Zinc finger CHC2-type domain-containing protein from Methylomonas: questions and answers on a nanobody binder

The target is the zinc finger CHC2-type domain-containing protein from Methylomonas; the sequence shown may be one domain of it.

Target sequence: MPKFPHAVNATDIKSQISPIIFYQSALHNVKFDRNGWNEAGLCPFHNDRKAGSFFVNLRSGAFNCFSCGAKGSDIIAFTQQRYNLSFVEALKKLQADWGLL
Starting nanobody, the first incumbent, numbered sequentially along its chain: EVQLVESGGGLVQPGGSLRLSCAASGVTSSDNVMGWFRQAPGKGREFVATHKRIGTSVRTNYADSVKGRFTISRDNAGNSVYLQMNSLRAEDTAVYYCLFFDLEIDDVGERTDYWGQGTQVTVSS

In silico complex, binder last:
């Protein structure tokens, strides 16, 4: 077997998965109306009952919830926090989920 | 750098009213969210109300628990936000925090959200 299997790389993952397509898949019933920061409906990180506090950035993949404090700089961070994964585990999950193997 | 100064908190009887103010300085964006969140002792921070401005479009949102009793508004210049709180209840007792969120900053390394120091609202007989 090769000594170094195909390496999982954050830059490659982020270049191949656009934040808009990612968040349209990851979030329920969202409508985006601009590049950059958008209201993103109910926060997936707490038992959120009312939209208004959860935002995502469609350029960077960043997210921020002003109610529970969930926050991150990209879709990898989102995946880590959403599924309680390490950085490497989150890269592998994104790779598998989006067919980048 | 954006700075936020809240005022208008205090002690009030149930059924009373208060008006909170939040003045923002250092604002350079025209597209932003200003709003109010609150935190009661031993609880997490709770959404209260937001005022989103994109160009000339304005959208307000309220938590279900305050809808019909609280009104968020912004001055004509857009650098101050207000929360008119009517029919206050004991469960409204909390520290109220003003939020400013800059919708025009996409750079991960730049700060996009700013919070005030908080103003105490106490509803008690």
């Amino acid at each position: 077997m090769p000594k170094f299997p195909h390496a999982v790389n954050a830059t490659d993952i982020k270049s191949q998965i656009s934040p808009i397509i990612f968040y349209q898949s990851a979030l329920h019933n969202v409508k985006f109306d601009r590049n950059g920061w958008n209201e993103a409906g109910l926060c997936p990180f707490h038992n959120d009952r009312k939209a208004g506090s959860f935002f995502v950035n469609l350029r960077s993949g960043a997210f921020n919830c002003f109610s529970c404090g969930a926050k991150g700089s990209d879709i990898i961070a989102f995946t880590q926090q959403r599924y309680n994964l390490s950085f490497v585990e989150a890269l592998k999950k994104l790779q598998a989920d989006w067919g980048l193997l | 750098e954006v700075q936020l100064v809240e005022s208008g908190g205090g002690l009030v009887q149930p059924g009373g009213s208060l008006r909170l103010s939040c003045a923002a300085s250092g604002v350079t964006s025209s597209d932003n969210v200003m709003g109010w969140f609150r935190q009661a002792p031993g609880k997490g921070r709770e959404f209260v109300a937001t005022h989103k401005r994109i160009g000339t479009s304005v959208r307000t949102n309220y938590a279900d628990s305050v809808k019909g009793r609280f009104t968020i508004s912004r001055d004509n210049a857009g650098n101050s936000v207000y929360l008119q709180m009517n029919s206050l209840r004991a469960e409204d007792t909390a520290v109220y925090y003003c939020l400013f969120f800059d919708l025009e900053i996409d750079d991960v390394g730049e700060r996009t959200d700013y919070w005030g120091q908080g103003t105490q609202v106490t509803v008690s007989s």

Every structure and every outcome described here comes from computation, not from a laboratory measurement.

1. Q: What do T50R in CDR2 and D106E in CDR3 do together to the starting design?
A: The variant underperforms in silico, so the incumbent stays. In the incumbent, the binder's Thr50 only grazes the target's Gly52, while Asp106 hydrogen-bonds to Asn57 and forms a salt bridge with Arg59. The model cannot place the variant reliably, so its new contacts are unknown. Glutamate keeps the negative charge but is longer, which may suit this spot less well; T50R could equally be responsible.

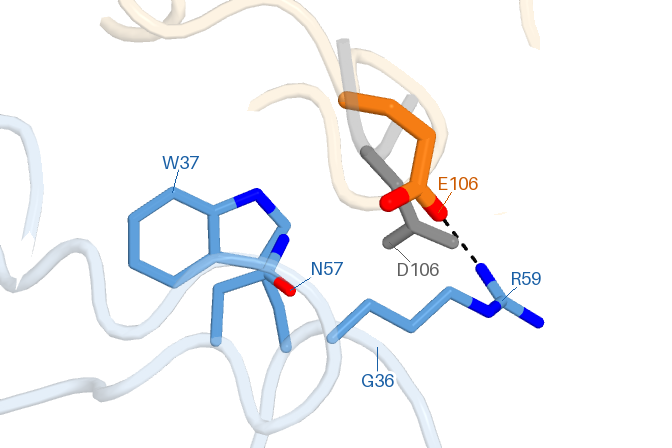
Close-up of D106E, with the old side chain in gray, the new one in orange and the target's Gly36, Trp37, Asn57 and Arg59 in blue. Each close-up shows one of several predicted models, with close polar atoms joined by dashes; the text counts only contacts that most of the models share.

2. Q: How does the incumbent respond to three CDR3 substitutions, F101M, L103H and V108H?
A: The predicted effect is negative, and none of the three is kept. Before the change, Phe101 packs against the target's Trp37, Phe55 and Phe66; Leu103 packs against Trp37 and Phe55 and its backbone hydrogen-bonds to Arg34; Val108 rests on Ser73. No dependable pose emerges for the variant. One plausible reason is that polar histidines are a poorer match for a largely aromatic surface than leucine and valine.

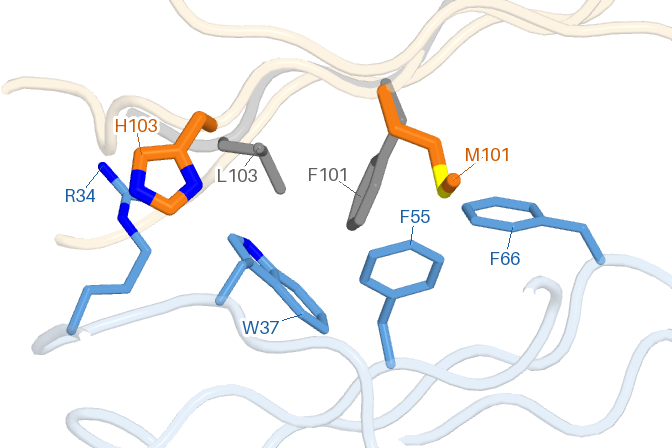
Close-up of F101M and L103H, the variant laid onto the earlier design's pose, with the target's Arg34, Trp37, Phe55 and Phe66.

3. Q: What changes with D107S and D113E, both in CDR3?
A: Predicted affinity is far higher, and the variant becomes the new incumbent. Asp107 had no steady target contact, and Ser107 merely brushes Trp37. Asp113 packed on the target's Phe66; Glu113 still does, and adds a hydrogen bond to Asn64 and a salt bridge with Lys71. Elsewhere, Asp106 gains packing on Asn57 and a backbone hydrogen bond to Ser60, and Val108 shifts from Ser73 to Trp37. Phe101 loses Phe55, and Leu103 loses its backbone bond to Arg34. The longer acid probably reaches Lys71 better, though the two substitutions were not separated.

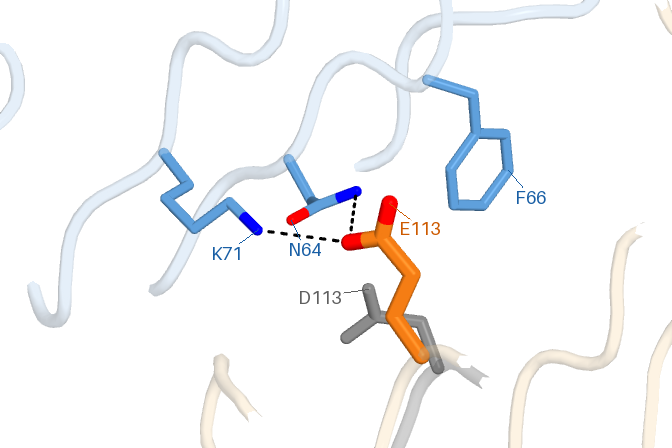
Close-up of D113E with the target's Asn64, Phe66 and Lys71.

4. Q: Can CDR3 take F101H and I105D?
A: Not to advantage: the variant underperforms in silico, and the incumbent is retained. The listed contacts hardly move. His101 still packs on the target's Trp37 and Phe66, as Phe101 did, and residue 105 keeps its backbone hydrogen bond to Trp37. Val108 even gains packing on Asn64. The contacts therefore do not explain the drop; losing two greasy side chains for more polar ones may contribute.

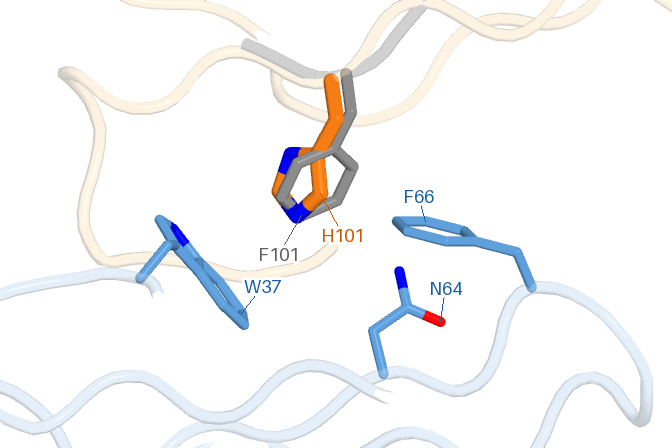
Close-up of F101H with the target's Trp37, Asn64 and Phe66.

5. Q: What follows from I54P in CDR2 combined with L99E and D106T in CDR3?
A: Predicted affinity is far lower, and the incumbent stands. Ile54 had packed on the target's Arg34 and Leu99 on Phe66. Asp106 had held Asn57 by a hydrogen bond and packing, Arg59 by a salt bridge and packing, and Ser60 through its backbone. The variant's pose is too uncertain to read. Threonine carries no charge to pair with Arg59, a likely part of the loss, but three substitutions share the result.

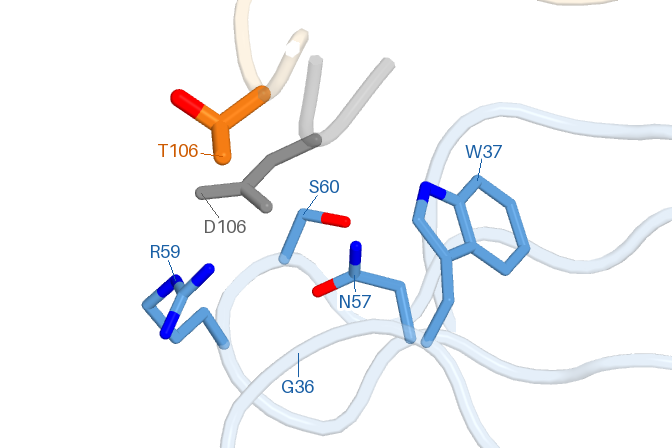
Close-up of D106T, the variant laid onto the earlier design's pose, with the target's Gly36, Trp37, Asn57, Arg59 and Ser60.

6. Q: And V33I in CDR1, made with F101N and S107L in CDR3?
A: This one underperforms in silico by a wide margin and is dropped. Val33 and Ser107 make only faint contact in the incumbent, with the target's Phe55 and Trp37 respectively, whereas Phe101 packs on Trp37 and Phe66. No trustworthy placement is available for the variant. Asparagine is polar and lacks an aromatic ring, so F101N may weaken that packing, though its share of the loss is not isolated.

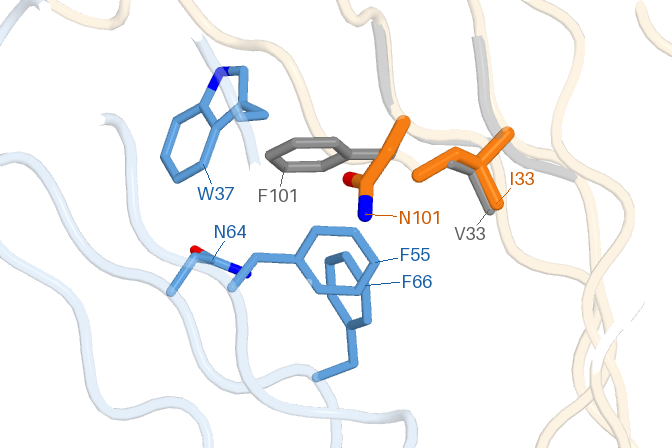
Close-up of F101N and V33I, the variant laid onto the earlier design's pose, with the target's Trp37, Phe55, Asn64 and Phe66.

7. Q: What does the pair F101Y and E113G do in CDR3?
A: The predicted effect is strongly negative, leaving the incumbent in place. Here the modelled binder adopts a different pose. Phe101 had packed on the target's Trp37 and Phe66; Tyr101 instead packs on Gln16 and Ile21 and hydrogen-bonds to the backbone of Gln16. Glu113 had bonded to Asn64, packed on Phe66 and paired with Lys71, while Gly113 just skims Ile21. Glycine has no side chain to pair with Lys71, which may help unseat the original pose.

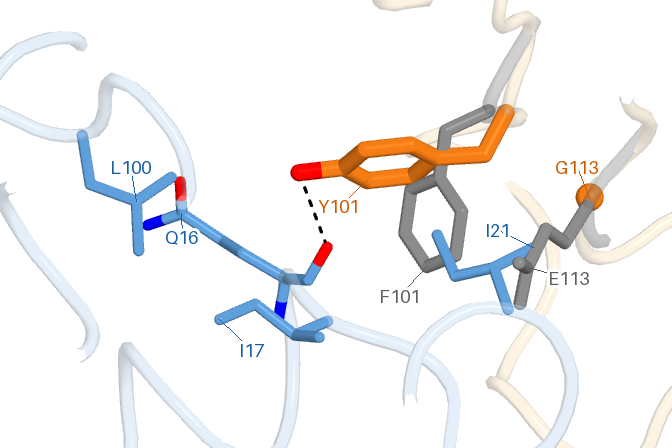
Close-up of F101Y and E113G, the old binder laid onto the new pose, with the target's Gln16, Ile17, Ile21 and Leu100.

8. Q: How do L99V and F101W, two hydrophobic-for-hydrophobic swaps in CDR3, fare?
A: Predicted affinity falls far below that of the incumbent, which remains. Leu99 packs on the target's Phe66, and Phe101 on both Trp37 and Phe66. The variant has no reliable pose to compare. Since both swaps preserve hydrophobic character, size is the likelier issue: valine is smaller than leucine, and tryptophan is bulkier than phenylalanine.

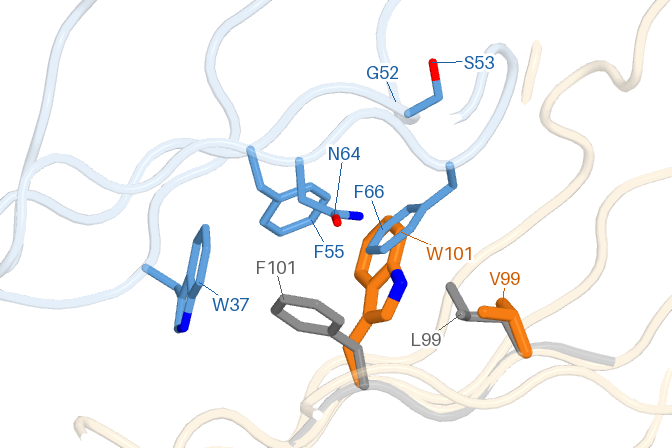
Close-up of F101W and L99V, the variant laid onto the earlier design's pose, with the target's Trp37, Gly52, Ser53, Phe55, Asn64 and Phe66.

9. Q: What is the result of I54Y in CDR2 with F101M in CDR3?
A: The variant greatly underperforms the incumbent in silico and is not carried forward. Ile54 had packed on the target's Arg34, and Phe101 on Trp37 and Phe66. How the new side chains sit is unclear, because the model does not settle on a pose. Methionine is hydrophobic but not aromatic, so it may be a weaker partner for those two rings; the effect of I54Y cannot be told apart.

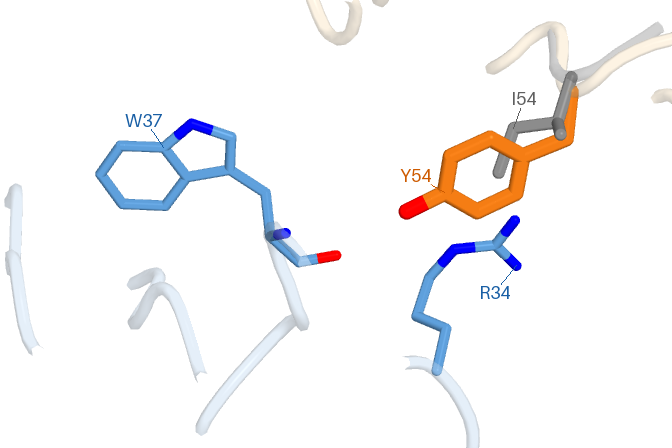
Close-up of I54Y, the variant laid onto the earlier design's pose, with the target's Arg34 and Trp37.

10. Q: What happens when I54T in CDR2 joins D106E and S107H in CDR3?
A: The predicted effect is negative and large, so the incumbent holds. This time the contacts can be read. Thr54 barely meets the target's Arg34, where Ile54 packed. Glu106 keeps its packing and salt bridge with Arg59, but loses Asn57 and the backbone bond to Ser60. His107 has no steady contact, and Ser107 had only a faint one with Trp37. Leu103 gains packing on Phe55 while Val108 loses Trp37. It seems that a negative charge at 106 is not enough if the neighboring contacts go.

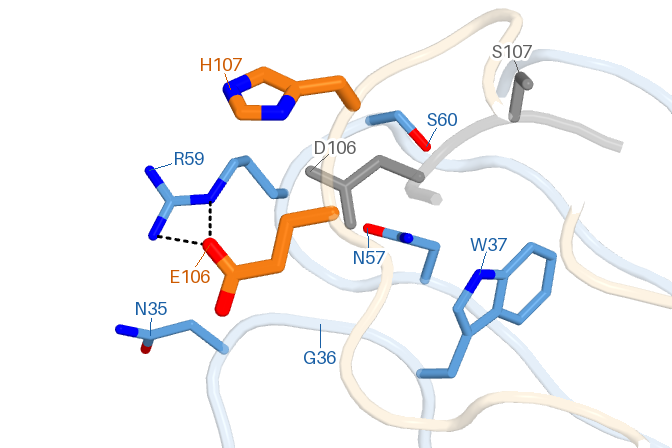
Close-up of D106E and S107H with the target's Asn35, Gly36, Trp37, Asn57, Arg59 and Ser60.

11. Q: Does CDR3 accept S107E together with E113L?
A: Predicted affinity is far lower, and neither substitution is kept. Ser107 contributes little beyond a light touch on the target's Trp37. Glu113 does much more, with a hydrogen bond to Asn64, packing on Phe66 and a salt bridge with Lys71. The variant's pose is unresolved. Leucine could still offer a hydrophobic surface to Phe66, but it cannot pair with the positive charge of Lys71, a probable cost.

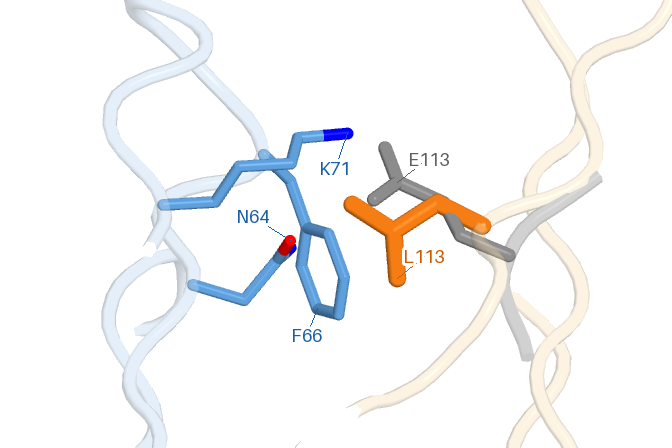
Close-up of E113L, the variant laid onto the earlier design's pose, with the target's Asn64, Phe66 and Lys71.

12. Q: What comes of T50P in CDR2, with L103S and D106Y in CDR3?
A: In silico the variant underperforms severely, and the incumbent continues. Thr50 only grazes the target's Glu39. Leu103 packs on Trp37, and Asp106 engages Asn57, Arg59 and Ser60. Confidence in the new pose is too low to name replacement contacts. Tyrosine removes the negative charge that faces Arg59, which may account for some of the loss, with T50P and L103S as other candidates.

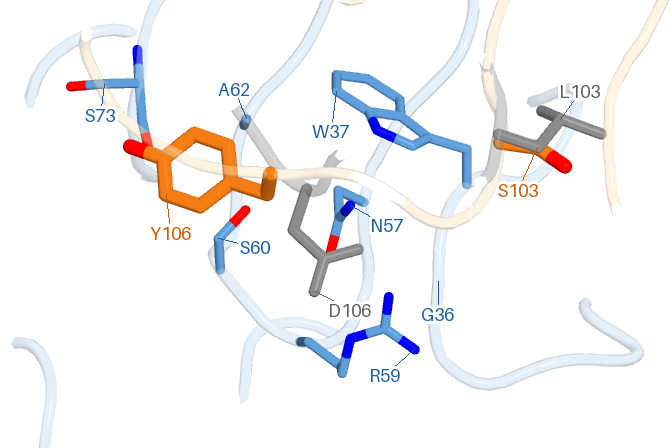
Close-up of D106Y and L103S with the target's Gly36, Trp37, Asn57, Arg59, Ser60, Ala62 and Ser73.

13. Q: How does the incumbent fare with F101L, D102T and V108Y, all in CDR3?
A: Far worse by prediction, so all three are discarded. Phe101 packs on the target's Trp37 and Phe66, Asp102 makes slight contact with Trp37, and Val108 packs on Trp37 and Gly72. The model gives no firm position for their replacements. Tyrosine is much larger than valine and may crowd the space beside Gly72, but the loss cannot be assigned to one substitution.

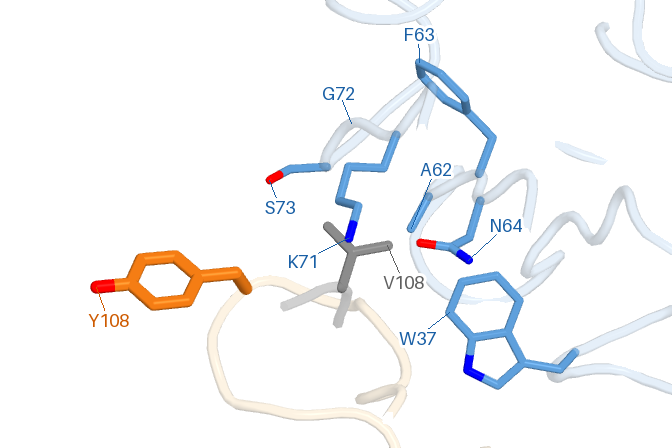
Close-up of V108Y, the variant laid onto the earlier design's pose, with the target's Trp37, Ala62, Phe63, Asn64, Lys71, Gly72 and Ser73.

14. Q: What do I105L and D106S, neighbors in CDR3, do?
A: Together they have a large negative predicted effect, and the incumbent is unchanged. The backbone of Ile105 hydrogen-bonds to the target's Trp37. Asp106 hydrogen-bonds to Asn57, pairs with Arg59 and reaches Ser60 through its own backbone. The variant lacks a convincing pose. Serine is polar but uncharged, so the salt bridge with Arg59 cannot form, a likely contributor alongside whatever I105L does.

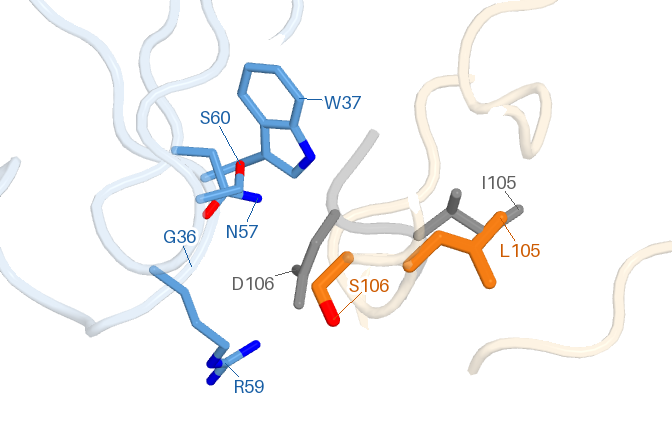
Close-up of D106S and I105L with the target's Gly36, Trp37, Asn57, Arg59 and Ser60.

15. Q: Are L99F and F101Y, which put more aromatic character and a hydroxyl into CDR3, useful?
A: Not by prediction: affinity is modelled as far lower, and the incumbent remains. Leu99 packs on the target's Phe66, and Phe101 on Trp37 and Phe66. Where the new rings would settle is not known with any confidence. Phenylalanine is larger than leucine, and tyrosine is more polar than phenylalanine; either difference may disturb a fitted hydrophobic patch.

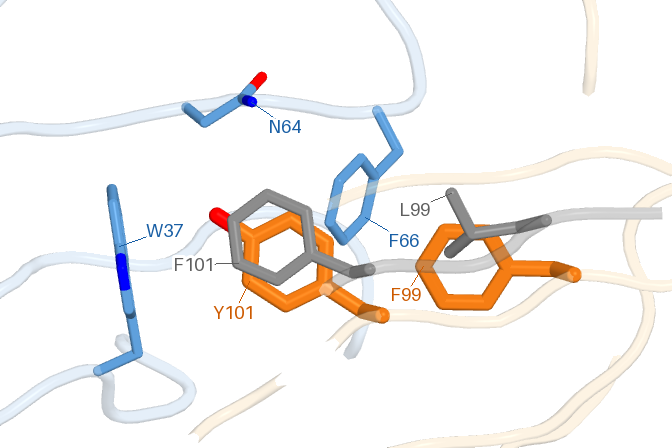
Close-up of F101Y and L99F with the target's Trp37, Asn64 and Phe66.

16. Q: What is the effect of I54N in CDR2 with V108T in CDR3?
A: Predicted affinity is about level with the incumbent, which is kept. Asn54 hydrogen-bonds to the target's Arg34, where Ile54 packed on it. Thr108 packs on Ser73 rather than on Trp37 and Gly72. Phe47 gains packing on Lys50, and Leu103 gains packing on Phe55 and a backbone hydrogen bond to Arg34, while Asp106 loses its backbone bond to Ser60. Gains and losses may roughly cancel.

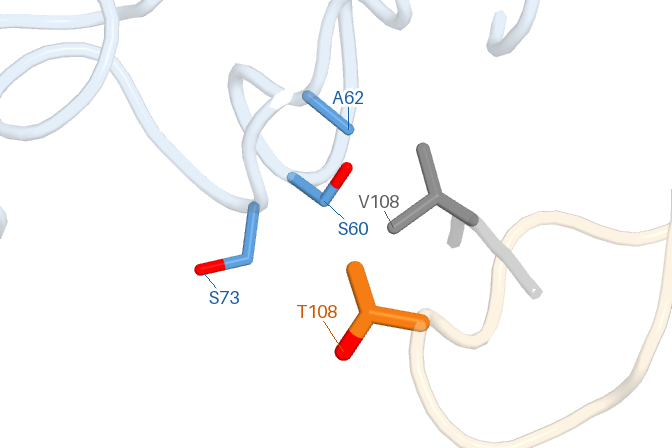
Close-up of V108T, the old binder laid onto the new pose, with the target's Ser60, Ala62 and Ser73.

17. Q: What do K52R in CDR2 and G109T in CDR3 bring?
A: The variant outperforms the incumbent in silico and replaces it. Lys52 had only brushed the target's Glu39; Arg52 packs on Glu39 and forms salt bridges with both Glu39 and Asp33. Residue 109 has no steady target contact before or after. A positive side chain between two acids is a sensible charge match, so K52R is the likelier source of the gain, although G109T was not tested apart.

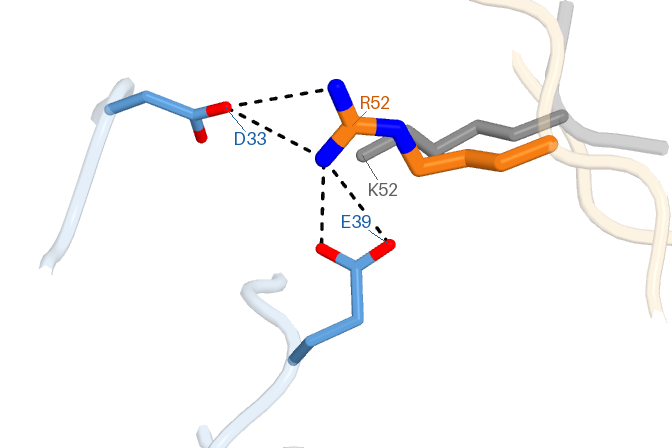
Close-up of K52R with the target's Asp33 and Glu39.

18. Q: What is the outcome of T56S in CDR2 with E110P and R111E in CDR3?
A: The predicted effect is positive, and the variant becomes the incumbent. None of the three positions has a steady target contact, either before or after. The contacts therefore offer no explanation, and nothing shows which substitution matters.

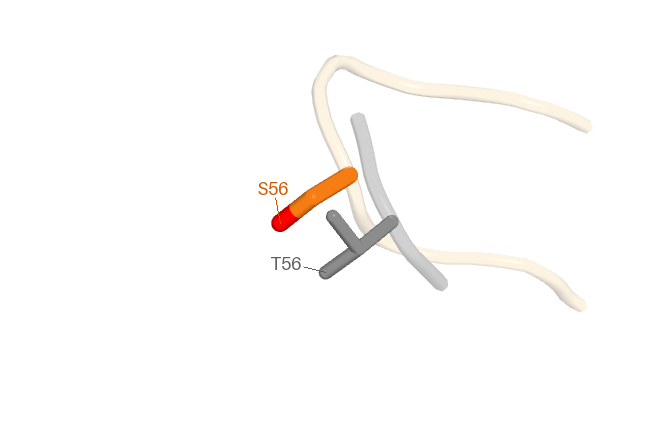
Close-up of T56S, where no target residue is close enough to be drawn.

19. Q: How does CDR3 respond to D106E and E113V?
A: Predicted affinity is far lower, and the incumbent stays. Glu106 keeps the target's Arg59 but loses Asn57 and Ser60. Val113 still packs on Phe66, yet the hydrogen bond to Asn64 and the salt bridge with Lys71 are gone. Asp31 gains a salt bridge with Arg34, Phe37 packing on Ser67, and Asn61 a hydrogen bond to Glu39. Against that, Arg45 loses its backbone bond to Ser67, Glu46 its salt bridge with Lys50, and Phe47 its packing on Ala51. Uncharged valine cannot pair with Lys71, probably one part of the loss.

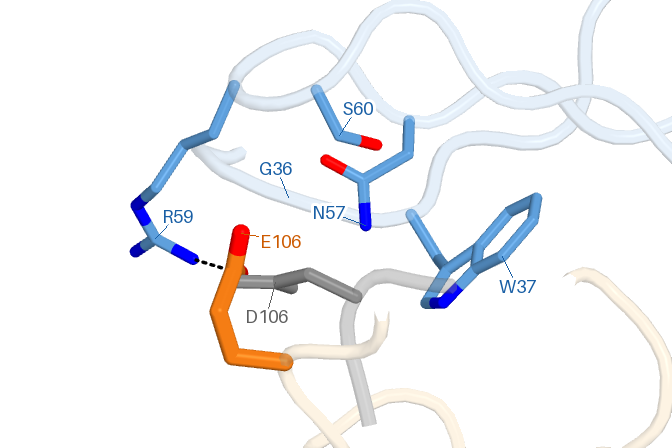
Close-up of D106E with the target's Gly36, Trp37, Asn57, Arg59 and Ser60.

The best design overall is the one carrying D107S, D113E, K52R, G109T, T56S, E110P and R111E. Its predicted affinity is far higher than the starting design's, and its modelled interface is confident.

Final nanobody sequence: EVQLVESGGGLVQPGGSLRLSCAASGVTSSDNVMGWFRQAPGKGREFVATHRRIGSSVRTNYADSVKGRFTISRDNAGNSVYLQMNSLRAEDTAVYYCLFFDLEIDSVTPETEYWGQGTQVTVSS

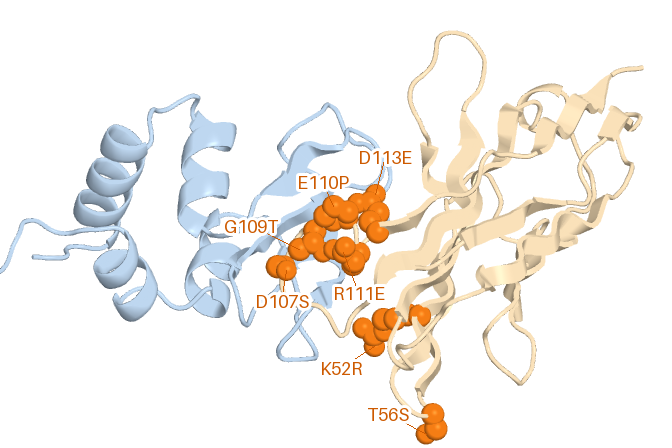
The whole final complex, with the target in pale blue, the binder in pale orange and the side chains that differ from the start as orange spheres.

Q: What does this target want from a binder?
A: The predictions favor a hydrophobic CDR3 center flanked by well-placed charges. Phe101 and Leu99 face the target's Trp37 and Phe66. Every replacement tried at either position scores lower, including other aromatics at 101, so keeping both is the safer choice, though each was changed alongside something else. Leu103, packed on Trp37, also looks best left hydrophobic.

At 106, aspartate is favored. Neutral replacements lose the charge facing Arg59, and glutamate, where its contacts can be read, keeps Arg59 but loses Asn57 and Ser60. At 113, glutamate is favored for Asn64, Phe66 and Lys71; glycine, leucine and valine all accompany large predicted losses. At 52, arginine suits the acidic pair Asp33 and Glu39.

Some positions look more tolerant. Asparagine at 54 with threonine at 108 leaves the prediction about level, whereas variants with histidine or tyrosine at 108 do worse. The gain from changes at 56, 110 and 111 shows that positions without direct contacts can matter for reasons the contacts do not reveal. What to avoid, then, is disturbing the 99 and 101 packing, removing the acids at 106 and 113, or assuming that a similar side chain will fit equally well. Because substitutions were always made in groups, these remain predicted tendencies, not proven rules.